Side-chain requirements of a nanobody directed at a tetratricopeptide repeat protein

This site poses a problem of mixed chemistry: a binder must cover aromatic and aliphatic side chains on a largely helical surface while accommodating the polar and charged groups among them. The target is a tetratricopeptide repeat protein from Succinimonas amylolytica, and the binder is a nanobody (VHH). All structures and outcomes here are computational predictions that have not been tested experimentally.

Target sequence, possibly a single domain of the protein: MYDESGCFNLGHLYINGHGVRQDYQQAGTYFEKACNLSNGSVCIFIGNLYADGQGVKQDYHQAKTYYEKACNLNYGLGCRYLGNLYENGEGVRQNYQTAKEYYGKACDLGHQGGCDIYRELKQKGY

Starting nanobody: EVQLVESGGGVVQPGGSLRLSCVASRISLRLDIVAWYRQTPGNQRDWLATIYPLDLKAYADSVKGRFTVSRDNAKNTVYLQMNSLRPEDTALYYCRDEENDYWGQGTLVTVSS

Predicted structure:
Amino acid sequence: MYDESGCFNLGHLYINGHGVRQDYQQAGTYFEKACNLSNGSVCIFIGNLYADGQGVKQDYHQAKTYYEKACNLNYGLGCRYLGNLYENGEGVRQNYQTAKEYYGKACDLGHQGGCDIYRELKQKGY
Amino acid sequence: EVQLVESGGGVVQPGGSLRLSCVASRISLRLDIVAWYRQTPGNQRDWLATIYPLDLKAYADSVKGRFTVSRDNAKNTVYLQMNSLRPEDTALYYCRDEENDYWGQGTLVTVSS
């Protein structure tokens, strides 16, 4: 039975093909398990790997998927990073109203950075 | 007032080591994502390393194998252990609490003969 760290390590092994045949689909399965076991923090780590292309090909659509998982687990930073994707049009069509809504959710979850950006966008008419 | 304070910078010979500290006040770093950056004059800040909850870590290729990020929750502190230092590591070093978007003021590292 694997905990968060064990599931992440298996995903990483499958990404790199170290000791196993490389298998991106199997890596994704283990990353998803690790993310779900972690209250959202591992989701952010995996999302950032994809956003930055760290050990994987850069992929903002995959980053968005993991930030959504974090946000849906009520991990405020996940909602904050979703807001950033929409604000910048990374992996999605740019949309300031949608970004503001995600920043507001981050704020409601206790993430102060989200509150500050939400207020800025609201003051600008969004 | 929330503050992040970096310390541990100084002058060191090539091949030497330093340990930088990032200490937070008024917030806990225990479950936060914390990163280290460095900056040379006239350039943007370069990402170096990040520590996540559950002791997960990521490193830029330029420092992988030489730098190690770690956390001591009893001291509300994140560390950057820098080994095998080179003249090109000379920079102002910052920590950032990614969770709360706070930056420290920086600590200067100079690697020279």
């Amino acid at each position: 039975m694997y905990d968060e760290s064990g599931c992440f390590n298996l995903g990483h092994l499958y990404i790199n093909g170290h000791g196993v045949r490389q298998d991106y689909q199997q890596a994704g399965t283990y990353f998803e398990k690790a993310c779900n076991l972690s209250n959202g923090s591992v989701c952010i780590f995996i999302g950032n790997l994809y956003a930055d292309g760290q050990g994987v090909k850069q992929d903002y659509h995959q980053a968005k998927t993991y930030y959504e998982k974090a946000c849906n687990l009520n991990y405020g930073l996940g909602c904050r990073y979703l807001g950033n994707l929409y604000e910048n049009g990374e992996g999605v069509r740019q949309n300031y109203q949608t970004a503001k809504e995600y920043y507001g959710k981050a704020c409601d979850l206790g993430h102060q950075g989200g509150c500050d950006i939400y207020r800025e966008l609201k003051q600008k008419g969004y | 007032e929330v503050q992040l304070v970096e310390s541990g910078g100084g002058v060191v010979q090539p091949g030497g080591s330093l340990r930088l500290s990032c200490v937070a006040s008024r917030i806990s770093l225990r479950l936060d994502i914390v990163a280290w950056y460095r900056q040379t004059p006239g350039n943007q800040r370069d990402w170096l390393a990040t520590i996540y909850p559950l002791d997960l870590k990521a490193y830029a290729d330029s420092v992988k194998g030489r730098f190690t990020v770690s956390r001591d929750n009893a001291k509300n502190t994140v560390y950057l252990q820098m080994n095998s230092l080179r003249p090109e590591d000379t920079a102002l070093y910052y920590c950032r609490d990614e969770e709360n978007d706070y930056w420290g003021q920086g600590t200067l590292v100079t690697v020279s003969s």

Residues are numbered sequentially along each chain, not by an antibody scheme. At the start, the binder's CDR1 and CDR2 loops cover target Phe8, Ile44 and Phe45, while CDR3 makes polar contacts with target Tyr75 and Arg80. Each candidate makes one change to the incumbent, the best nanobody so far.

1. The change p.Tyr52Phe removes the hydroxyl from a CDR2 residue that rests on target Phe45 and hydrogen-bonds to target Asn48. The candidate scores below the starting design. It cannot be placed reliably on the target, but since the ring is retained, the missing hydrogen bond is the likely cause.

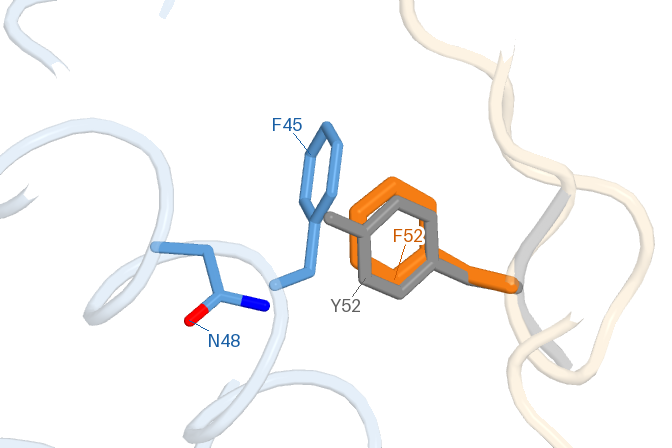
The p.Tyr52Phe variant is laid onto the earlier pose, with the old side chain gray, the new one orange, and target Phe45 and Asn48 blue. Each close-up shows one of several predicted models, with close polar atoms joined by dashes; the text goes by what most predictions agree on, which may be fewer bonds.

2. With p.Tyr52Ala, the binder gives up both the ring against target Phe45 and the hydroxyl near Asn48. The predicted effect is negative. Again no dependable pose emerges, and a methyl group presumably replaces neither interaction.

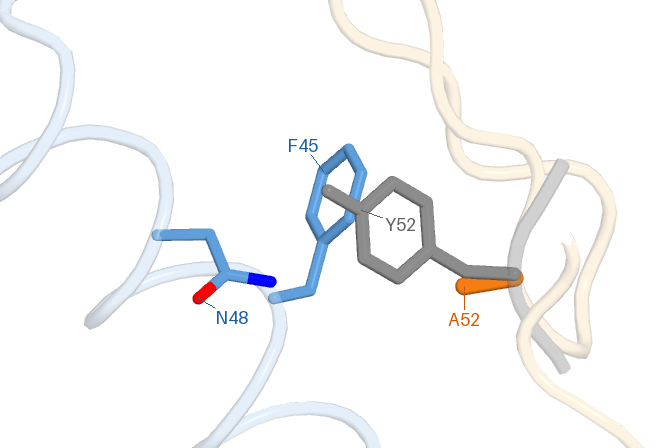
Binder change p.Tyr52Ala is shown with target Phe45 and Asn48.

3. In CDR2, p.Ala58Met lengthens a side chain that only grazes target Gln54. This candidate scores above the starting design and becomes the incumbent. Methionine lies against target Phe45, Asn48, Leu49, Asp52 and Gln54, suggesting that its long, flexible chain covers surface beyond alanine's reach.

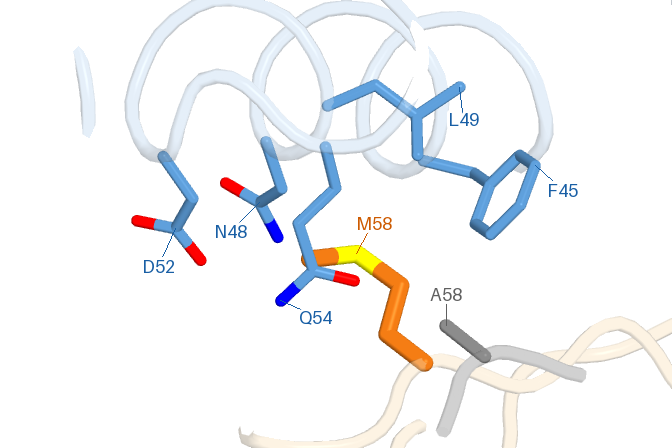
Binder change p.Ala58Met is shown with target Phe45, Asn48, Leu49, Asp52 and Gln54.

4. The change p.Met58Thr puts a short, branched residue where methionine spans the target from Phe45 to Gln54. Its predicted effect is negative. Threonine keeps target Phe45 and Gln54 but loses Asn48, Leu49 and Asp52, probably for lack of length.

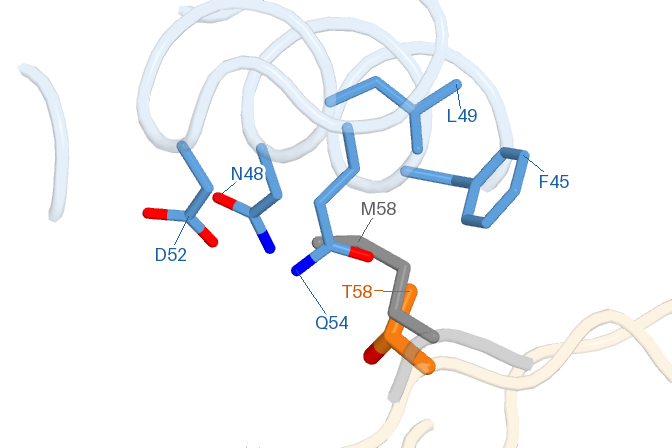
Target Phe45, Asn48, Leu49, Asp52 and Gln54 appear beside binder change p.Met58Thr.

5. Another hydrophobic residue takes methionine's place on the same patch in p.Met58Ile. The candidate scores far below the incumbent. Isoleucine touches target Phe45, Leu49 and Gln54 but not Asn48 or Asp52, and binder Leu56 gains contact with target Phe31. Branching near the backbone may fit poorly here, although the contacts do not explain the size of the drop.

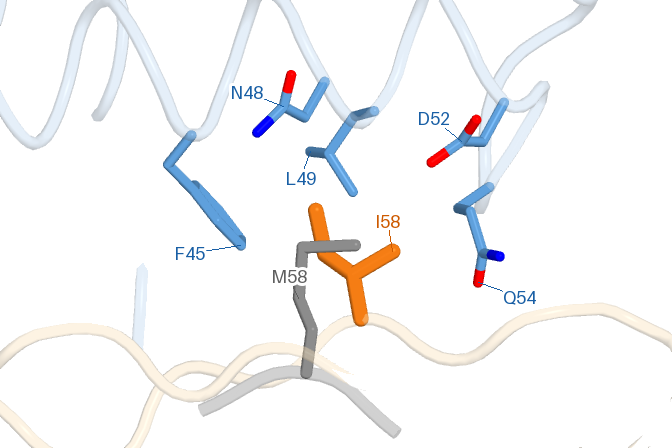
Binder change p.Met58Ile is drawn with target Phe45, Asn48, Leu49, Asp52 and Gln54.

6. Binder Leu56 in CDR2 sits against target Phe8 and Phe45, and p.Leu56Lys introduces a positive charge there. The predicted effect is strongly negative. No trustworthy pose is obtained, but the cost of removing water from a charge beside these rings is a plausible reason.

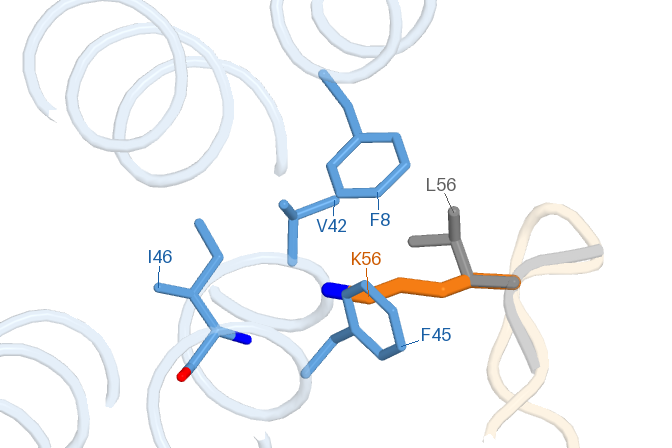
The p.Leu56Lys variant is laid onto the earlier pose beside target Phe8, Val42, Phe45 and Ile46.

7. In CDR3, p.Glu98Pro replaces a residue whose backbone hydrogen-bonds to target His111. This candidate scores far below the incumbent. The nanobody adopts a different pose, in which the backbone of Pro98 bonds to target Tyr81. Proline restricts backbone rotation and lacks an amide hydrogen, and either feature could disrupt the original loop arrangement.

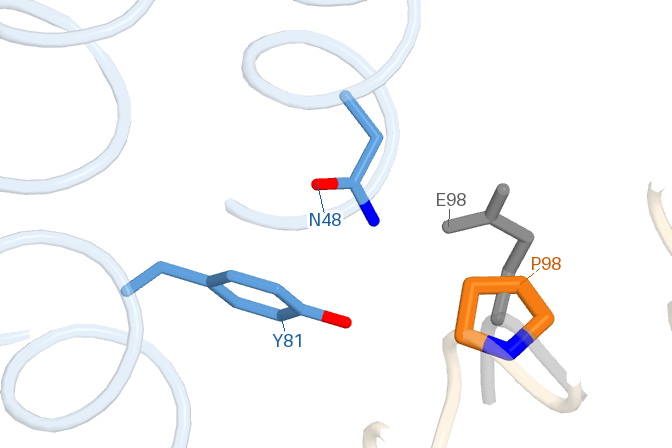
For p.Glu98Pro, the old binder is laid onto the new pose near target Asn48 and Tyr81.

8. The change p.Tyr52Trp enlarges a residue that, in the incumbent, contacts target Ile44 and Phe45 and hydrogen-bonds to Asn48. The predicted effect is negative. Tryptophan keeps the hydrophobic contacts but bonds to the backbone of target Ser41 instead. Binder Leu54 gains target Phe8 and binder Leu56 gains target His12 and Phe31, while binder Ile33 and Pro53 lose target Ile44 and Ser41, respectively. The rearranged packing apparently does not compensate for the lost Asn48 bond.

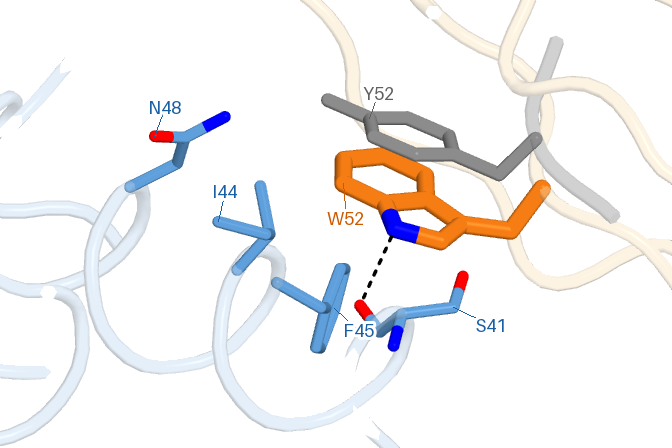
Binder change p.Tyr52Trp is shown with target Ser41, Ile44, Phe45 and Asn48.

9. With p.Leu56Glu, an acidic residue replaces the leucine beside target Phe8 and Phe45. The candidate scores below the incumbent. Glutamate still touches both rings, so the penalty probably comes from holding a carboxylate against nonpolar surface.

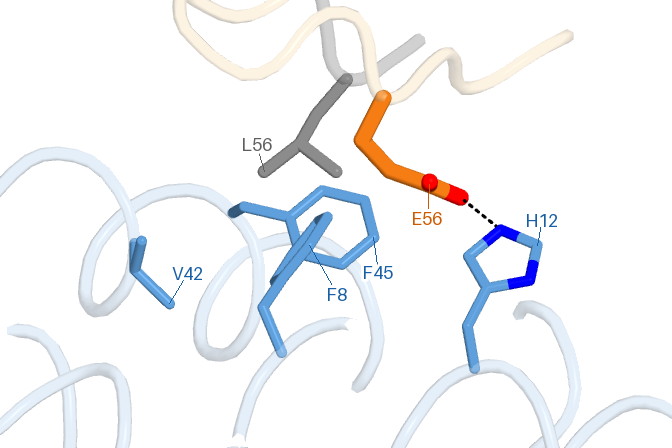
Target Phe8, His12, Val42 and Phe45 appear beside binder change p.Leu56Glu.

10. In CDR1, p.Ile33Pro replaces a side chain that leans on target Ile44. The predicted effect is about neutral, and Ile33 stays. Proline contacts target Tyr75 instead, binder Glu99 moves its hydrogen bond from Tyr75 to the backbone of target Gly76, and binder Tyr59 loses its backbone bond to target Gln54. Gains and losses may roughly cancel.

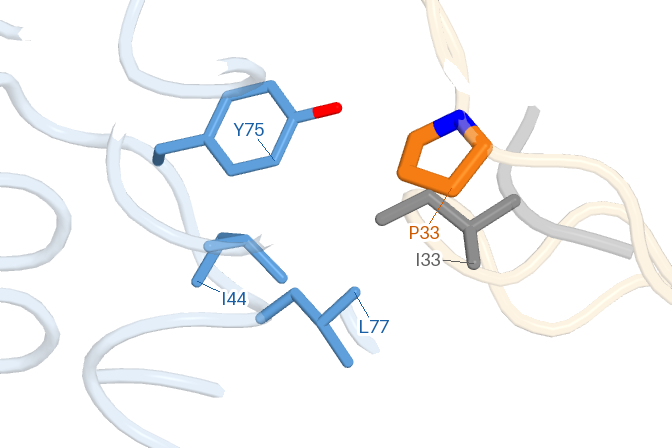
Binder change p.Ile33Pro is drawn with target Ile44, Tyr75 and Leu77.

11. The change p.Met58Gly removes the side chain covering target Phe45, Leu49 and their polar neighbours. The result scores below the incumbent. Glycine makes only marginal contact with target Gln54. New contacts from binder Ile33 to target Ser41 and from binder Asp101 to target His111 seem insufficient to offset the uncovered patch.

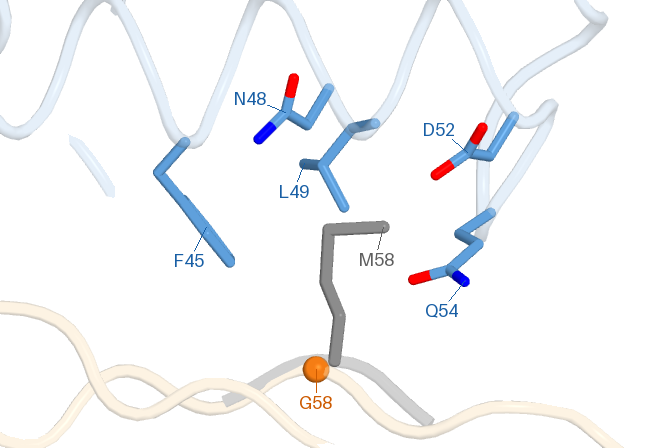
Binder change p.Met58Gly is shown with target Phe45, Asn48, Leu49, Asp52 and Gln54.

12. A neutral amide replaces the leucine on target Phe8 and Phe45 in p.Leu56Gln. Here the predicted effect is negative. Glutamine retains only Phe45, suggesting that even an uncharged polar residue suits these rings less well than leucine.

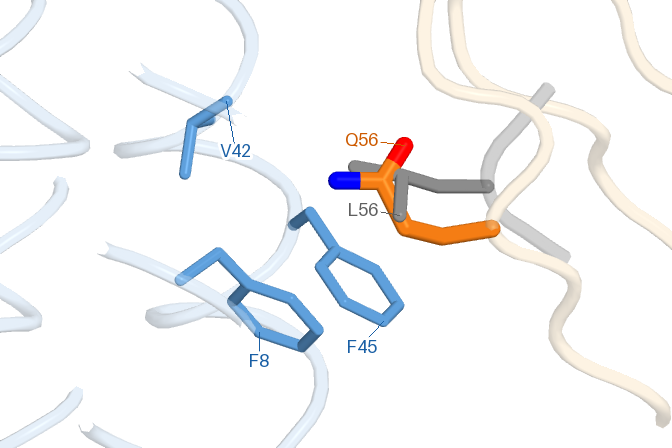
Target Phe8, Val42 and Phe45 appear beside binder change p.Leu56Gln.

13. With p.Glu98Gly, the residue that bonds through its backbone to target His111 loses its side chain. The candidate scores about level with the incumbent and is not carried forward. The His111 bond survives. Binder Ile33 and Asp101 gain contacts with target Ser41 and His111, respectively, and the backbones of binder Asn100 and target Gln112 form a hydrogen bond, while binder Glu99 loses its bond to target Tyr75. Position 98 appears to contribute mainly through its backbone.

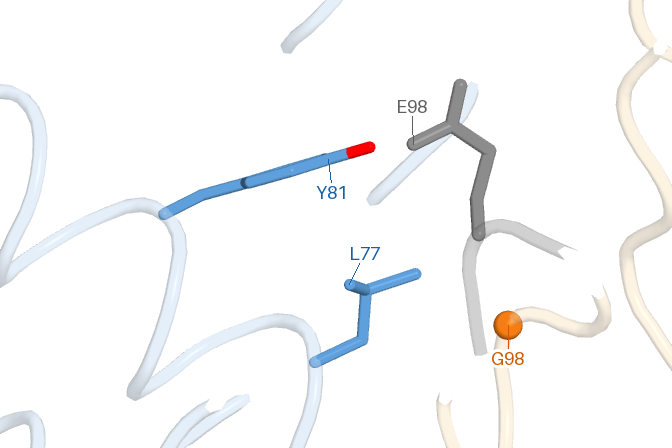
Binder change p.Glu98Gly is drawn with target Leu77 and Tyr81.

14. The change p.Glu99Asp shortens a CDR3 residue that rests on and hydrogen-bonds to target Tyr75, with a backbone bond to target His111. The predicted effect is positive, and this candidate, carrying Met58 and Asp99, becomes the incumbent. Aspartate keeps only the Tyr75 hydrogen bond, while binder Asp101 now lies against His111. The shorter acid may seat the loop better, but the contacts do not clearly explain the gain.

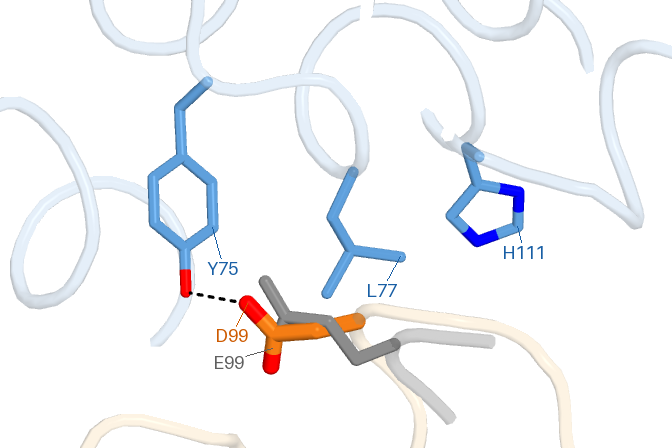
Binder change p.Glu99Asp is shown with target Tyr75, Leu77 and His111.

15. In p.Leu56Gly, the side chain against target Phe8 and Phe45 is removed. This candidate scores far below the new incumbent. Glycine scarcely reaches Phe45, and although binder Ile33 gains contact with target Ser41, the loss of hydrophobic packing probably dominates.

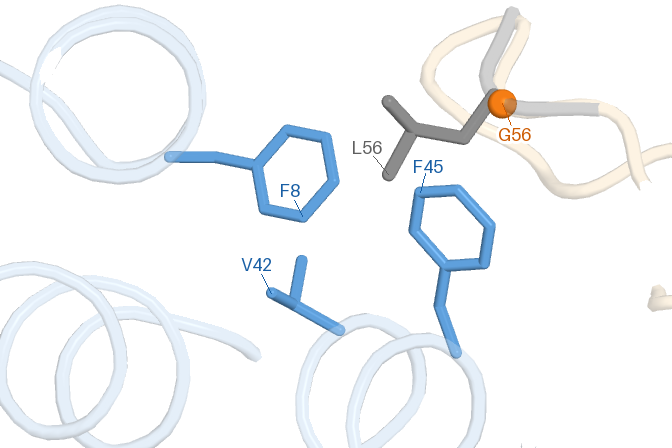
Target Phe8, Val42 and Phe45 appear beside binder change p.Leu56Gly.

16. The change p.Met58Ser places a small polar residue where methionine meets target Phe45, Asn48, Leu49, Asp52 and Gln54. Its predicted effect is negative. Serine merely brushes Gln54 and, like alanine and glycine, seems too short to cover the patch.

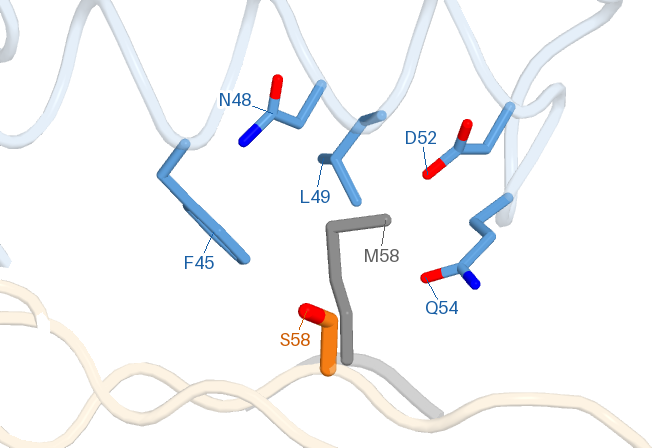
Binder change p.Met58Ser is drawn with target Phe45, Asn48, Leu49, Asp52 and Gln54.

The best design overall is candidate 14, which combines p.Ala58Met and p.Glu99Asp. It scores far above the starting design, and its interface is predicted with moderate confidence.

Final nanobody: EVQLVESGGGVVQPGGSLRLSCVASRISLRLDIVAWYRQTPGNQRDWLATIYPLDLKMYADSVKGRFTVSRDNAKNTVYLQMNSLRPEDTALYYCRDEDNDYWGQGTLVTVSS

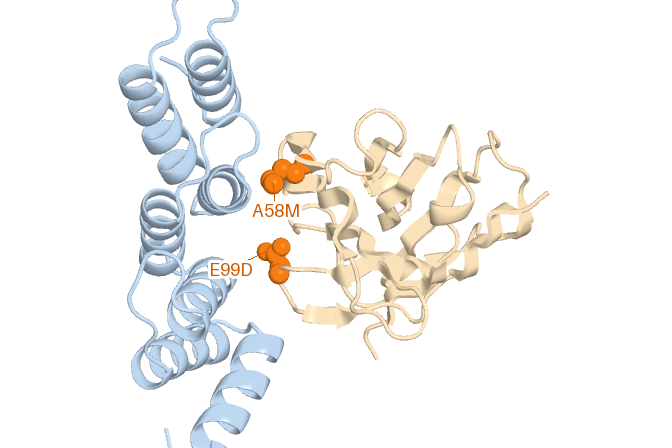
The final complex shows the target in pale blue and the binder in pale orange, with the side chains from p.Ala58Met and p.Glu99Asp as orange spheres.

For this target, the predictions favor a CDR2 that gathers around target Phe45. Binder position 52 does best with tyrosine, whose ring provides packing and whose hydroxyl can reach target Asn48. Position 56 favors hydrophobic leucine against target Phe8 and Phe45, and position 58 favors long, unbranched methionine extending across target Leu49 to Gln54.

In CDR3, the predictions favor aspartate over glutamate at binder position 99, hydrogen-bonded to target Tyr75, and a backbone at position 98 that can bond to target His111. Binder Asp101 forms a salt bridge with target Arg80, though its importance is untested. Proline at binder position 33 and glycine at 98 are tolerated without benefit. The predictions argue against phenylalanine, alanine or tryptophan at 52, charged or polar residues or glycine at 56, short or beta-branched residues at 58, and proline at 98.